Client: The target is a DUF2017 domain-containing protein from Verrucomicrobiales.

Target sequence: MIVLPTLNGGIKLVIEREQDWDNLKSISDDAAEDFSKRFSLLMDEDSMWDEIVEPELKDQFSSQVEFVEKQVELAFDNSVDDFEEELPEILITEEESKIWYGALNQARLSFEEKFRKEIEDLKETGEIENREVVRALFRNQFYFRFQSQIMDHTMD

Starting minibinder: MLEALIEQLKQILKFLKDKIENTDDDDDQKKVKKKVIKLVEKIEKLMDRINRGNSKKIYKEIFKEV

Co-folded model of the target and the binder:
Amino acid sequence: MIVLPTLNGGIKLVIEREQDWDNLKSISDDAAEDFSKRFSLLMDEDSMWDEIVEPELKDQFSSQVEFVEKQVELAFDNSVDDFEEELPEILITEEESKIWYGALNQARLSFEEKFRKEIEDLKETGEIENREVVRALFRNQFYFRFQSQIMDHTMD
Amino acid sequence: MLEALIEQLKQILKFLKDKIENTDDDDDQKKVKKKVIKLVEKIEKLMDRINRGNSKKIYKEIFKEV
């Protein structure tokens, strides 16, 4: 996938292959982590984290993920079937890029929570035998590169 | 790696600071506002702990691994 800046301060995604669509669709699937309990051990019982703050933040983060999901679905449904004639493009405004950045961040945190032990074992042994973990690692690398390109193109 | 965690904490901190600025000083809201300010302080302290090191231990505490 190619990420380019636009003259209006946004970005343009150029879809080069079917795997790029698969990676974009995976953002919302991977970001489906339960946010509600991630920080609860670090917060006092009387901080109102669980009652007031966390529900509003969960709604905000879920809205970011849903926006990205719908934008990917719309772009995929409108795309041409033949990559040789015309590469599909997604136009993202500067404001929308912040929403995408948040959704990508949620997907990365979900990966780190789900596969933390396997990642630690990889660092010690240098081997991964589980195909699910290998595929998730490649998706997580895609999310990181995409976030970095959003930062480079839209955030001064 | 704690980079994504730091970014989420920054987003939470922005949300809480915006909530403080946009909350009226009604009697009912004043108590909530004070608690949100304390929460901002706790999050800032957590980010300082992460930046000073001991990051691996804090990461395990947040994600509750075995």

Consultant: All structures and binding outcomes here are computer predictions, not measurements.

Client: What happens with leucine in place of the binder's Ile62?

Consultant: Predicted affinity rises sharply, making this the best design so far. Both side chains reach from helix 3 to the target's Arg38, Phe39 and Leu42, so leucine's shape may simply fit better. Several contacts shift elsewhere, but none clearly explains so large a gain.

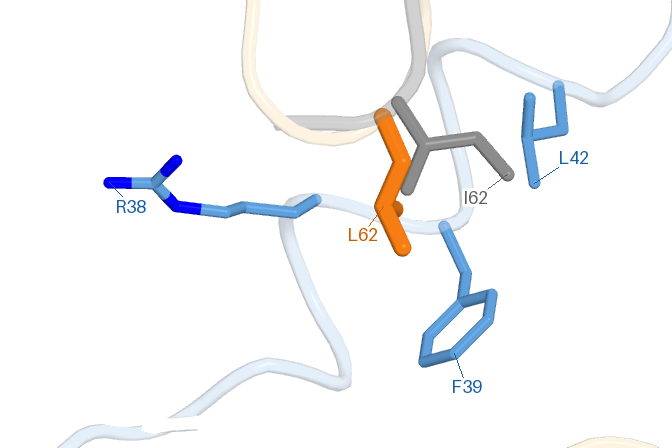
Leucine in place of Ile62 beside target Arg38, Phe39 and Leu42, with the old side chain gray, the new one orange and the target blue. In every panel, a dashed line is a polar contact in that particular model; the text follows the consensus of the predictions, so the two can differ.

Client: And proline in place of Glu61?

Consultant: It is predicted to be severely damaging and is dropped. The glutamate rests against target Leu42, whereas the mutant has no reliable bound position. Proline lacks a backbone amide hydrogen and probably distorts helix 3.

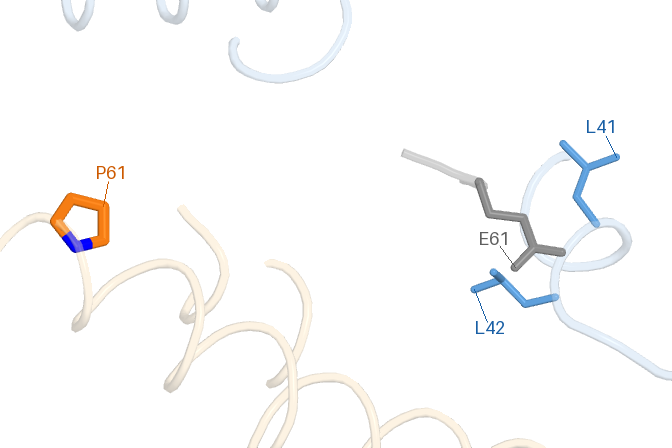
Proline in place of Glu61, overlaid on the earlier pose near target Leu41 and Leu42.

Client: What about serine in place of Met1, arginine in place of Asn22 and methionine in place of Leu39?

Consultant: Predicted affinity rises, and all three are kept. Positions 1 and 22 previously have no stable partner; now Ser1 hydrogen-bonds to target Arg108 and Glu112, and Arg22 forms a salt bridge with target Glu56. On helix 2, Met39 retains leucine's contacts with target Met43, Ser47 and Trp49 and adds Val53. Any of these could contribute.

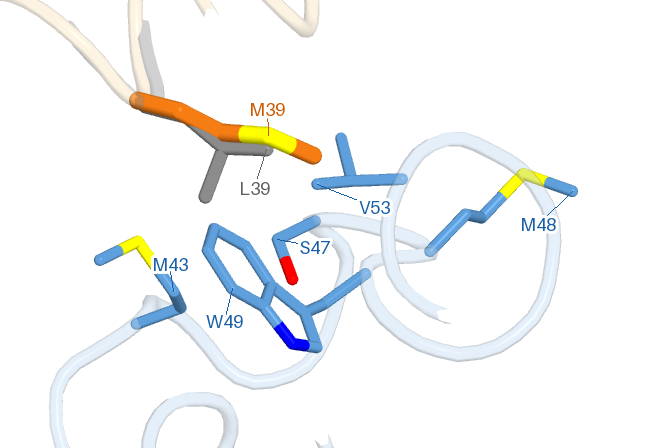
Methionine in place of Leu39 among target Met43, Ser47, Trp49 and Val53.

Client: How does valine in place of Ile6 fare?

Consultant: Predicted affinity hardly moves, so Ile6 stays. Neither residue at this helix 1 position steadily touches the target, which may explain the indifference.

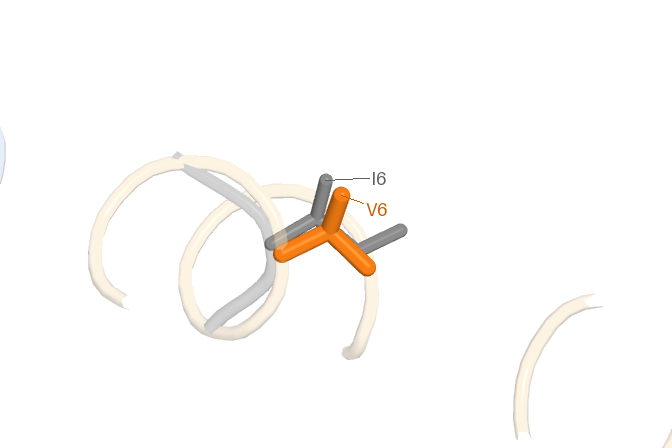
Valine in place of Ile6, with no target residue close enough to show.

Client: And lysine in place of both Gln8 and Ile12?

Consultant: Predicted affinity falls steeply, and the pair is discarded. Both original helix 1 residues lie against target Phe39 and Phe61, with Gln8 also touching Leu109 and Ile12 touching Leu57. The mutant cannot be placed with confidence. Burying charges in this oily patch is probably costly, though either lysine could be responsible.

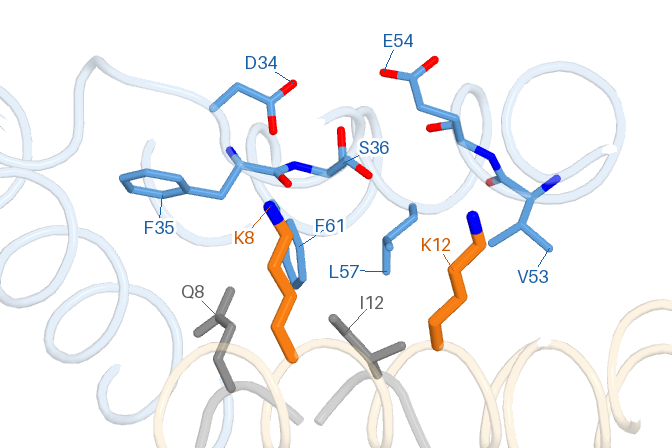
Lysine in place of Gln8 and Ile12, overlaid on the earlier pose near target Phe35, Leu57 and Phe61.

Client: What does arginine in place of Glu7 do?

Consultant: It is predicted to be tolerated, without gain, and is not kept. Arginine preserves the hydrogen bond to target Tyr101 and adds one to Gln147, but it approaches the target's Arg108, where repulsion may cancel the benefit.

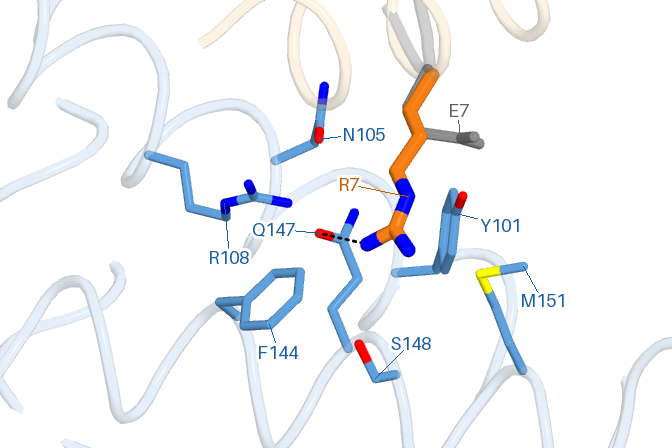
Arginine in place of Glu7 near target Tyr101, Arg108 and Gln147.

Client: And arginine in place of Gln8?

Consultant: This mutation is predicted to be very damaging, so Gln8 stays. Glutamine hydrogen-bonds to target Asn105 while sitting against Phe39, Phe61 and Leu109; with arginine, no convincing complex emerges. The pocket seems unable to house a long, charged side chain.

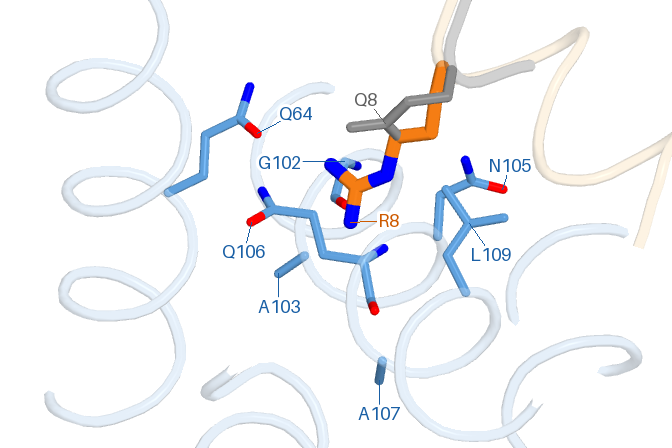
Arginine in place of Gln8, overlaid on the earlier pose near target Asn105, Gln106 and Leu109.

Client: What about asparagine in place of Glu65?

Consultant: Predicted affinity is about level, and the mutant is set aside. In the binder's tail, Glu65 lies near the similarly charged target Glu113. Asparagine removes that charge but finds no lasting contact, suggesting the repulsion matters little.

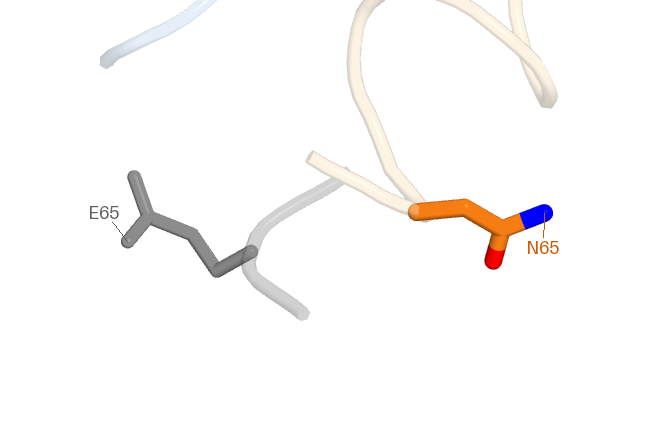
Asparagine in place of Glu65, with the old binder overlaid on the new pose and no target residue in range.

Client: How about phenylalanine in place of Gln8, with histidine in place of Met39?

Consultant: Predicted affinity falls, and neither is retained. Phe8 adds contact with target Phe35 and Gln106 but gives up the hydrogen bond to Asn105. His39 bonds to the backbone of target Ser47 but loses Met43 and Val53. The ring at 8 may be too bulky, or histidine too polar; this mutant cannot tell us which.

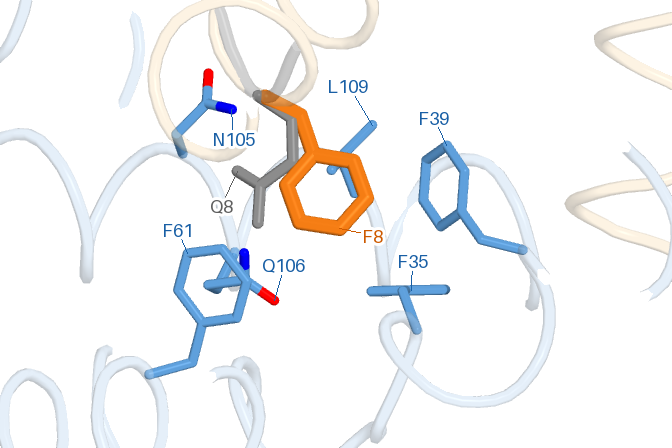
Phenylalanine in place of Gln8 among target Phe35, Phe39, Phe61 and Leu109.

Client: What follows from lysine in place of Phe15, arginine in place of Leu16 and lysine in place of Phe63?

Consultant: A large fall in predicted affinity, so all are dropped. Phe15 and Leu16 together cover target Trp49, Val53 and Leu57, while Phe63 meets target Phe35, Glu113 and Arg116. The mutant has no dependable docking arrangement, plausibly because charges replace hydrophobic contacts, although no single mutation can be blamed.

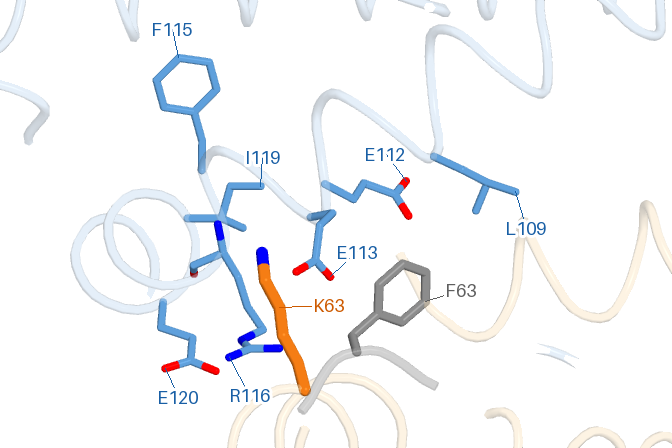
Lysine in place of Phe63, overlaid on the earlier pose near target Leu109, Glu113 and Arg116.

Client: And proline in place of Ala4, with isoleucine in place of Glu7?

Consultant: The pair is predicted to be advantageous and joins the best design so far. Pro4 keeps alanine's backbone hydrogen bond to target Asn105 and its contacts with Arg108 and Leu109; proline is generally easier to accommodate near a helix's start, as here. Ile7 loses the hydrogen bond to target Tyr101 but lies against that ring and Asn105. Binder Ser1 also loses hydrogen bonds, so better packing may outweigh polar losses, with the credit unresolved between the mutations.

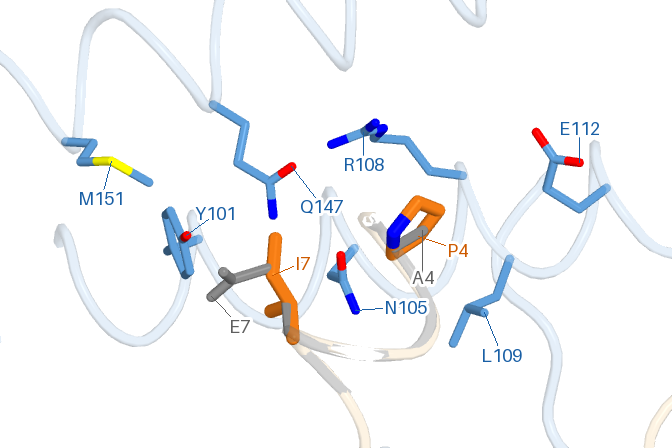
Proline in place of Ala4 and isoleucine in place of Glu7 beside target Tyr101, Asn105, Arg108 and Leu109.

Client: What about methionine in place of Glu65?

Consultant: Predicted affinity holds steady, and Glu65 remains. Glutamate has no regular partner here, while methionine reaches target Arg116, a contact apparently worth little.

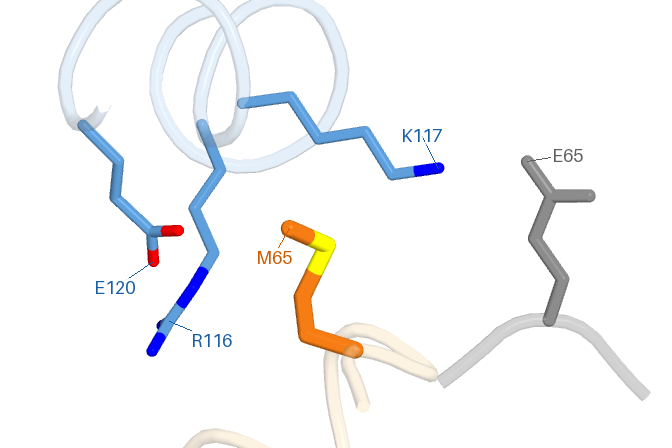
Methionine in place of Glu65 near target Arg116, Lys117 and Glu120, with the old binder overlaid on the new pose.

Client: And leucine in place of Gln8?

Consultant: Predicted affinity rises, and leucine is carried forward. It gives up glutamine's hydrogen bond, by now made to target Gln106, and nestles against the same Phe39, Phe61 and Leu109. A medium-sized nonpolar residue probably suits this pocket because it buries no polar group. That fits the lysine and arginine results, while phenylalanine remains ambiguous because it comes with another mutation.

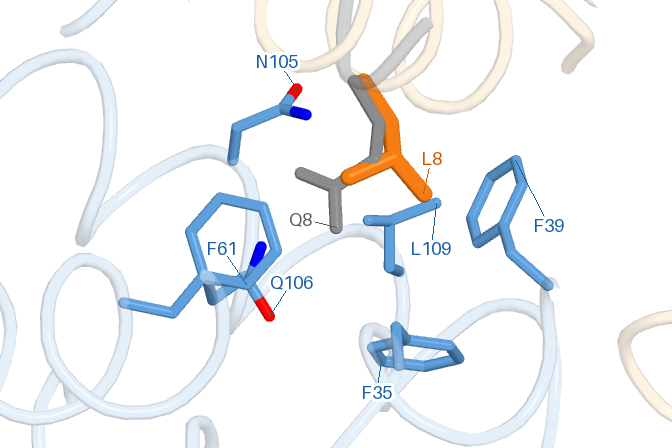
Leucine in place of Gln8 among target Phe35, Phe39, Phe61 and Leu109.

Client: How does lysine in place of Tyr59 fare?

Consultant: It is predicted to be tolerated but no better, so it is left out. This helix 3 tyrosine only grazes target Glu112 and Arg116, and lysine makes no persistent contact, so little seems at stake.

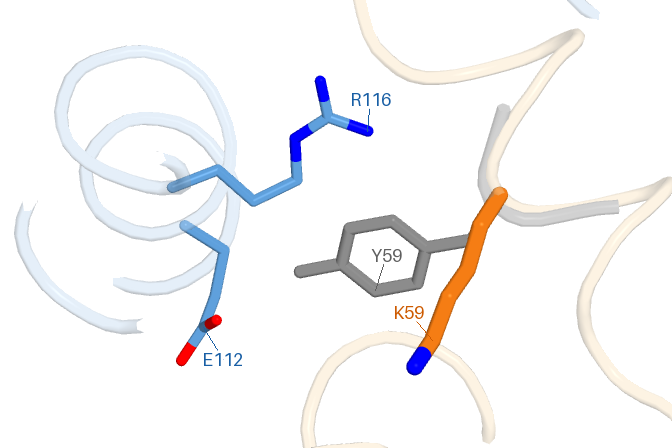
Lysine in place of Tyr59 near target Glu112 and Arg116.

Client: What about tyrosine in place of Leu62, with arginine in place of Val66?

Consultant: Together they are predicted to be damaging and are rejected. Tyr62 keeps target Phe39 and gains Phe35, but loses Leu42 and Arg38, including a backbone hydrogen bond. Binder Leu46 and Glu61 also part from target Leu42. Val66 only brushes target Glu113 and Lys114, and Arg66 finds no firm partner. The larger tyrosine may disturb the packing, though its effect is not isolated.

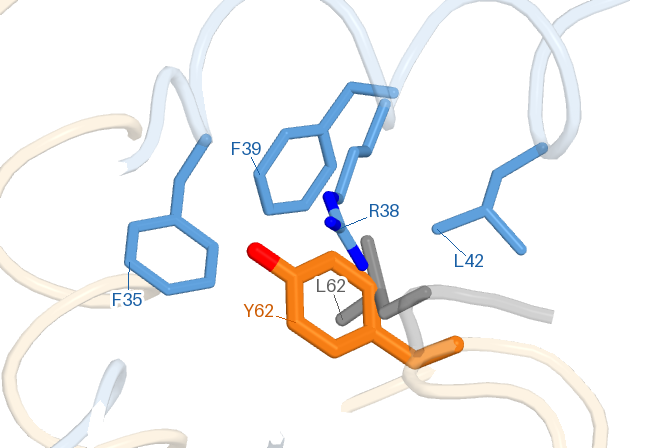
Tyrosine in place of Leu62 beside target Phe35, Arg38, Phe39 and Leu42.

Client: And isoleucine in place of Phe15?

Consultant: Predicted affinity falls, so Phe15 stays. Isoleucine still touches target Glu56, Leu57 and Gln60 but misses Val53, and helix 2 loses contacts with target Phe39 and Leu42. The ring's reach appears to matter as well as its hydrophobicity.

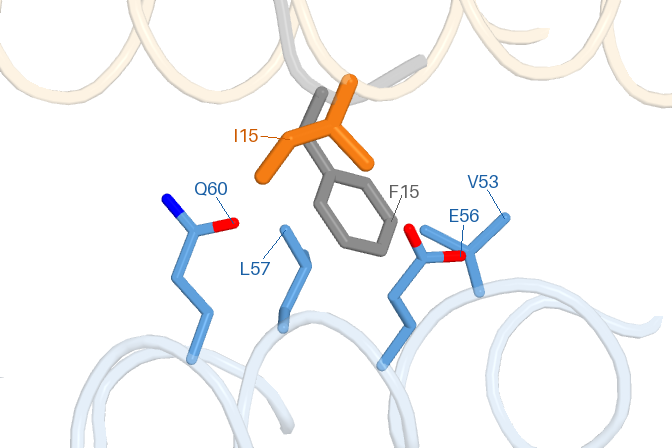
Isoleucine in place of Phe15 beside target Val53, Glu56, Leu57 and Gln60.

Client: What does methionine in place of Gln11 do?

Consultant: Predicted affinity is essentially unchanged, and it is not adopted. From helix 1, glutamine skims target Phe61, Tyr101, Gly102 and Asn105. Methionine settles against Phe61 and Gly102 without evident benefit.

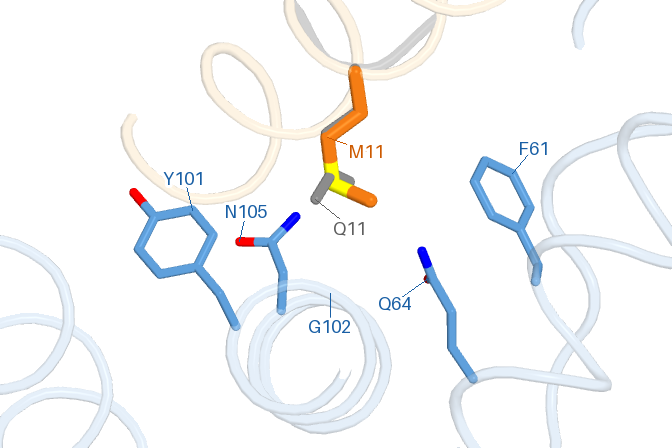
Methionine in place of Gln11 near target Phe61, Tyr101 and Gly102.

Client: And glutamate in place of Gln11?

Consultant: The prediction is neutral again, so Gln11 remains. Glutamate touches target Phe61 and hydrogen-bonds to Gln64. Accepting both nonpolar and charged residues suggests a position at the interface's edge.

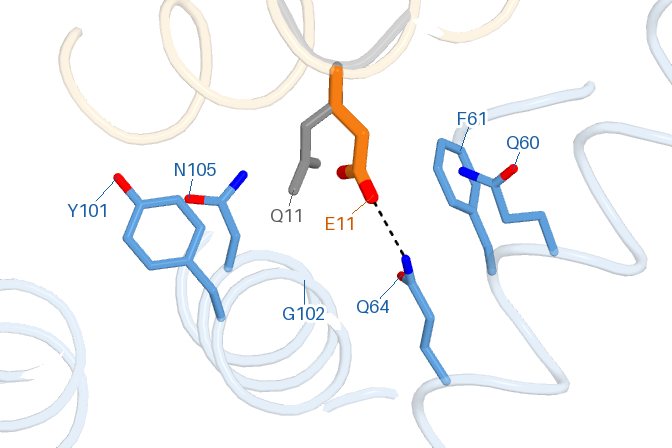
Glutamate in place of Gln11 near target Phe61 and Gln64.

Client: What about methionine in place of Glu65, now with Leu8 present?

Consultant: It is predicted to be tolerated, with no gain, and is not kept. This time neither residue holds on to the target, consistent with an unimportant tail position.

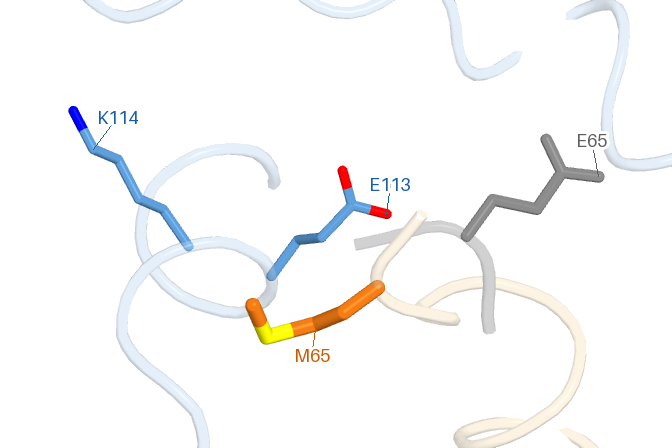
Methionine in place of Glu65 near target Glu113 and Lys114.

Client: Which design is best overall?

Consultant: The one carrying Ser1, Pro4, Ile7, Leu8, Arg22, Met39 and Leu62. Its predicted affinity is far above the starting design's, and its interface is modelled with confidence.

Final sequence: SLEPLIILLKQILKFLKDKIERTDDDDDQKKVKKKVIKMVEKIEKLMDRINRGNSKKIYKELFKEV

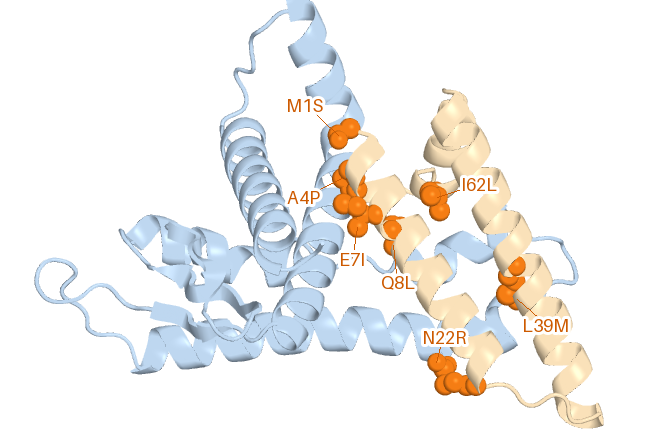
The final complex, with the target pale blue, the binder pale orange and the mutated side chains as orange spheres.

Client: So what does this target want from a binder?

Consultant: The predictions favor well-fitted hydrophobic side chains around the target's Phe39. The clearest evidence is for leucine at binder positions 8 and 62, and for phenylalanine over isoleucine at 15. Binder Ile12, Leu16, Met39 and Phe63 extend that nonpolar surface, and Pro4 and Ile7 lie along the target helix bearing Asn105, though these are only changed in combination. Around the edges, the modelled salt bridges pair binder Glu3 with target Arg108, binder Lys19 and Arg22 with target Glu56, and binder Lys42 with target Asp44.

The predictions disfavor positive charge at position 8, replacing groups of hydrophobic contacts with charged residues, and proline at 61 within helix 3. Aromatic rings at 8 and 62 are suspect, with less certainty. At positions 6, 11, 59 and 65, the substitutions tried make little predicted difference.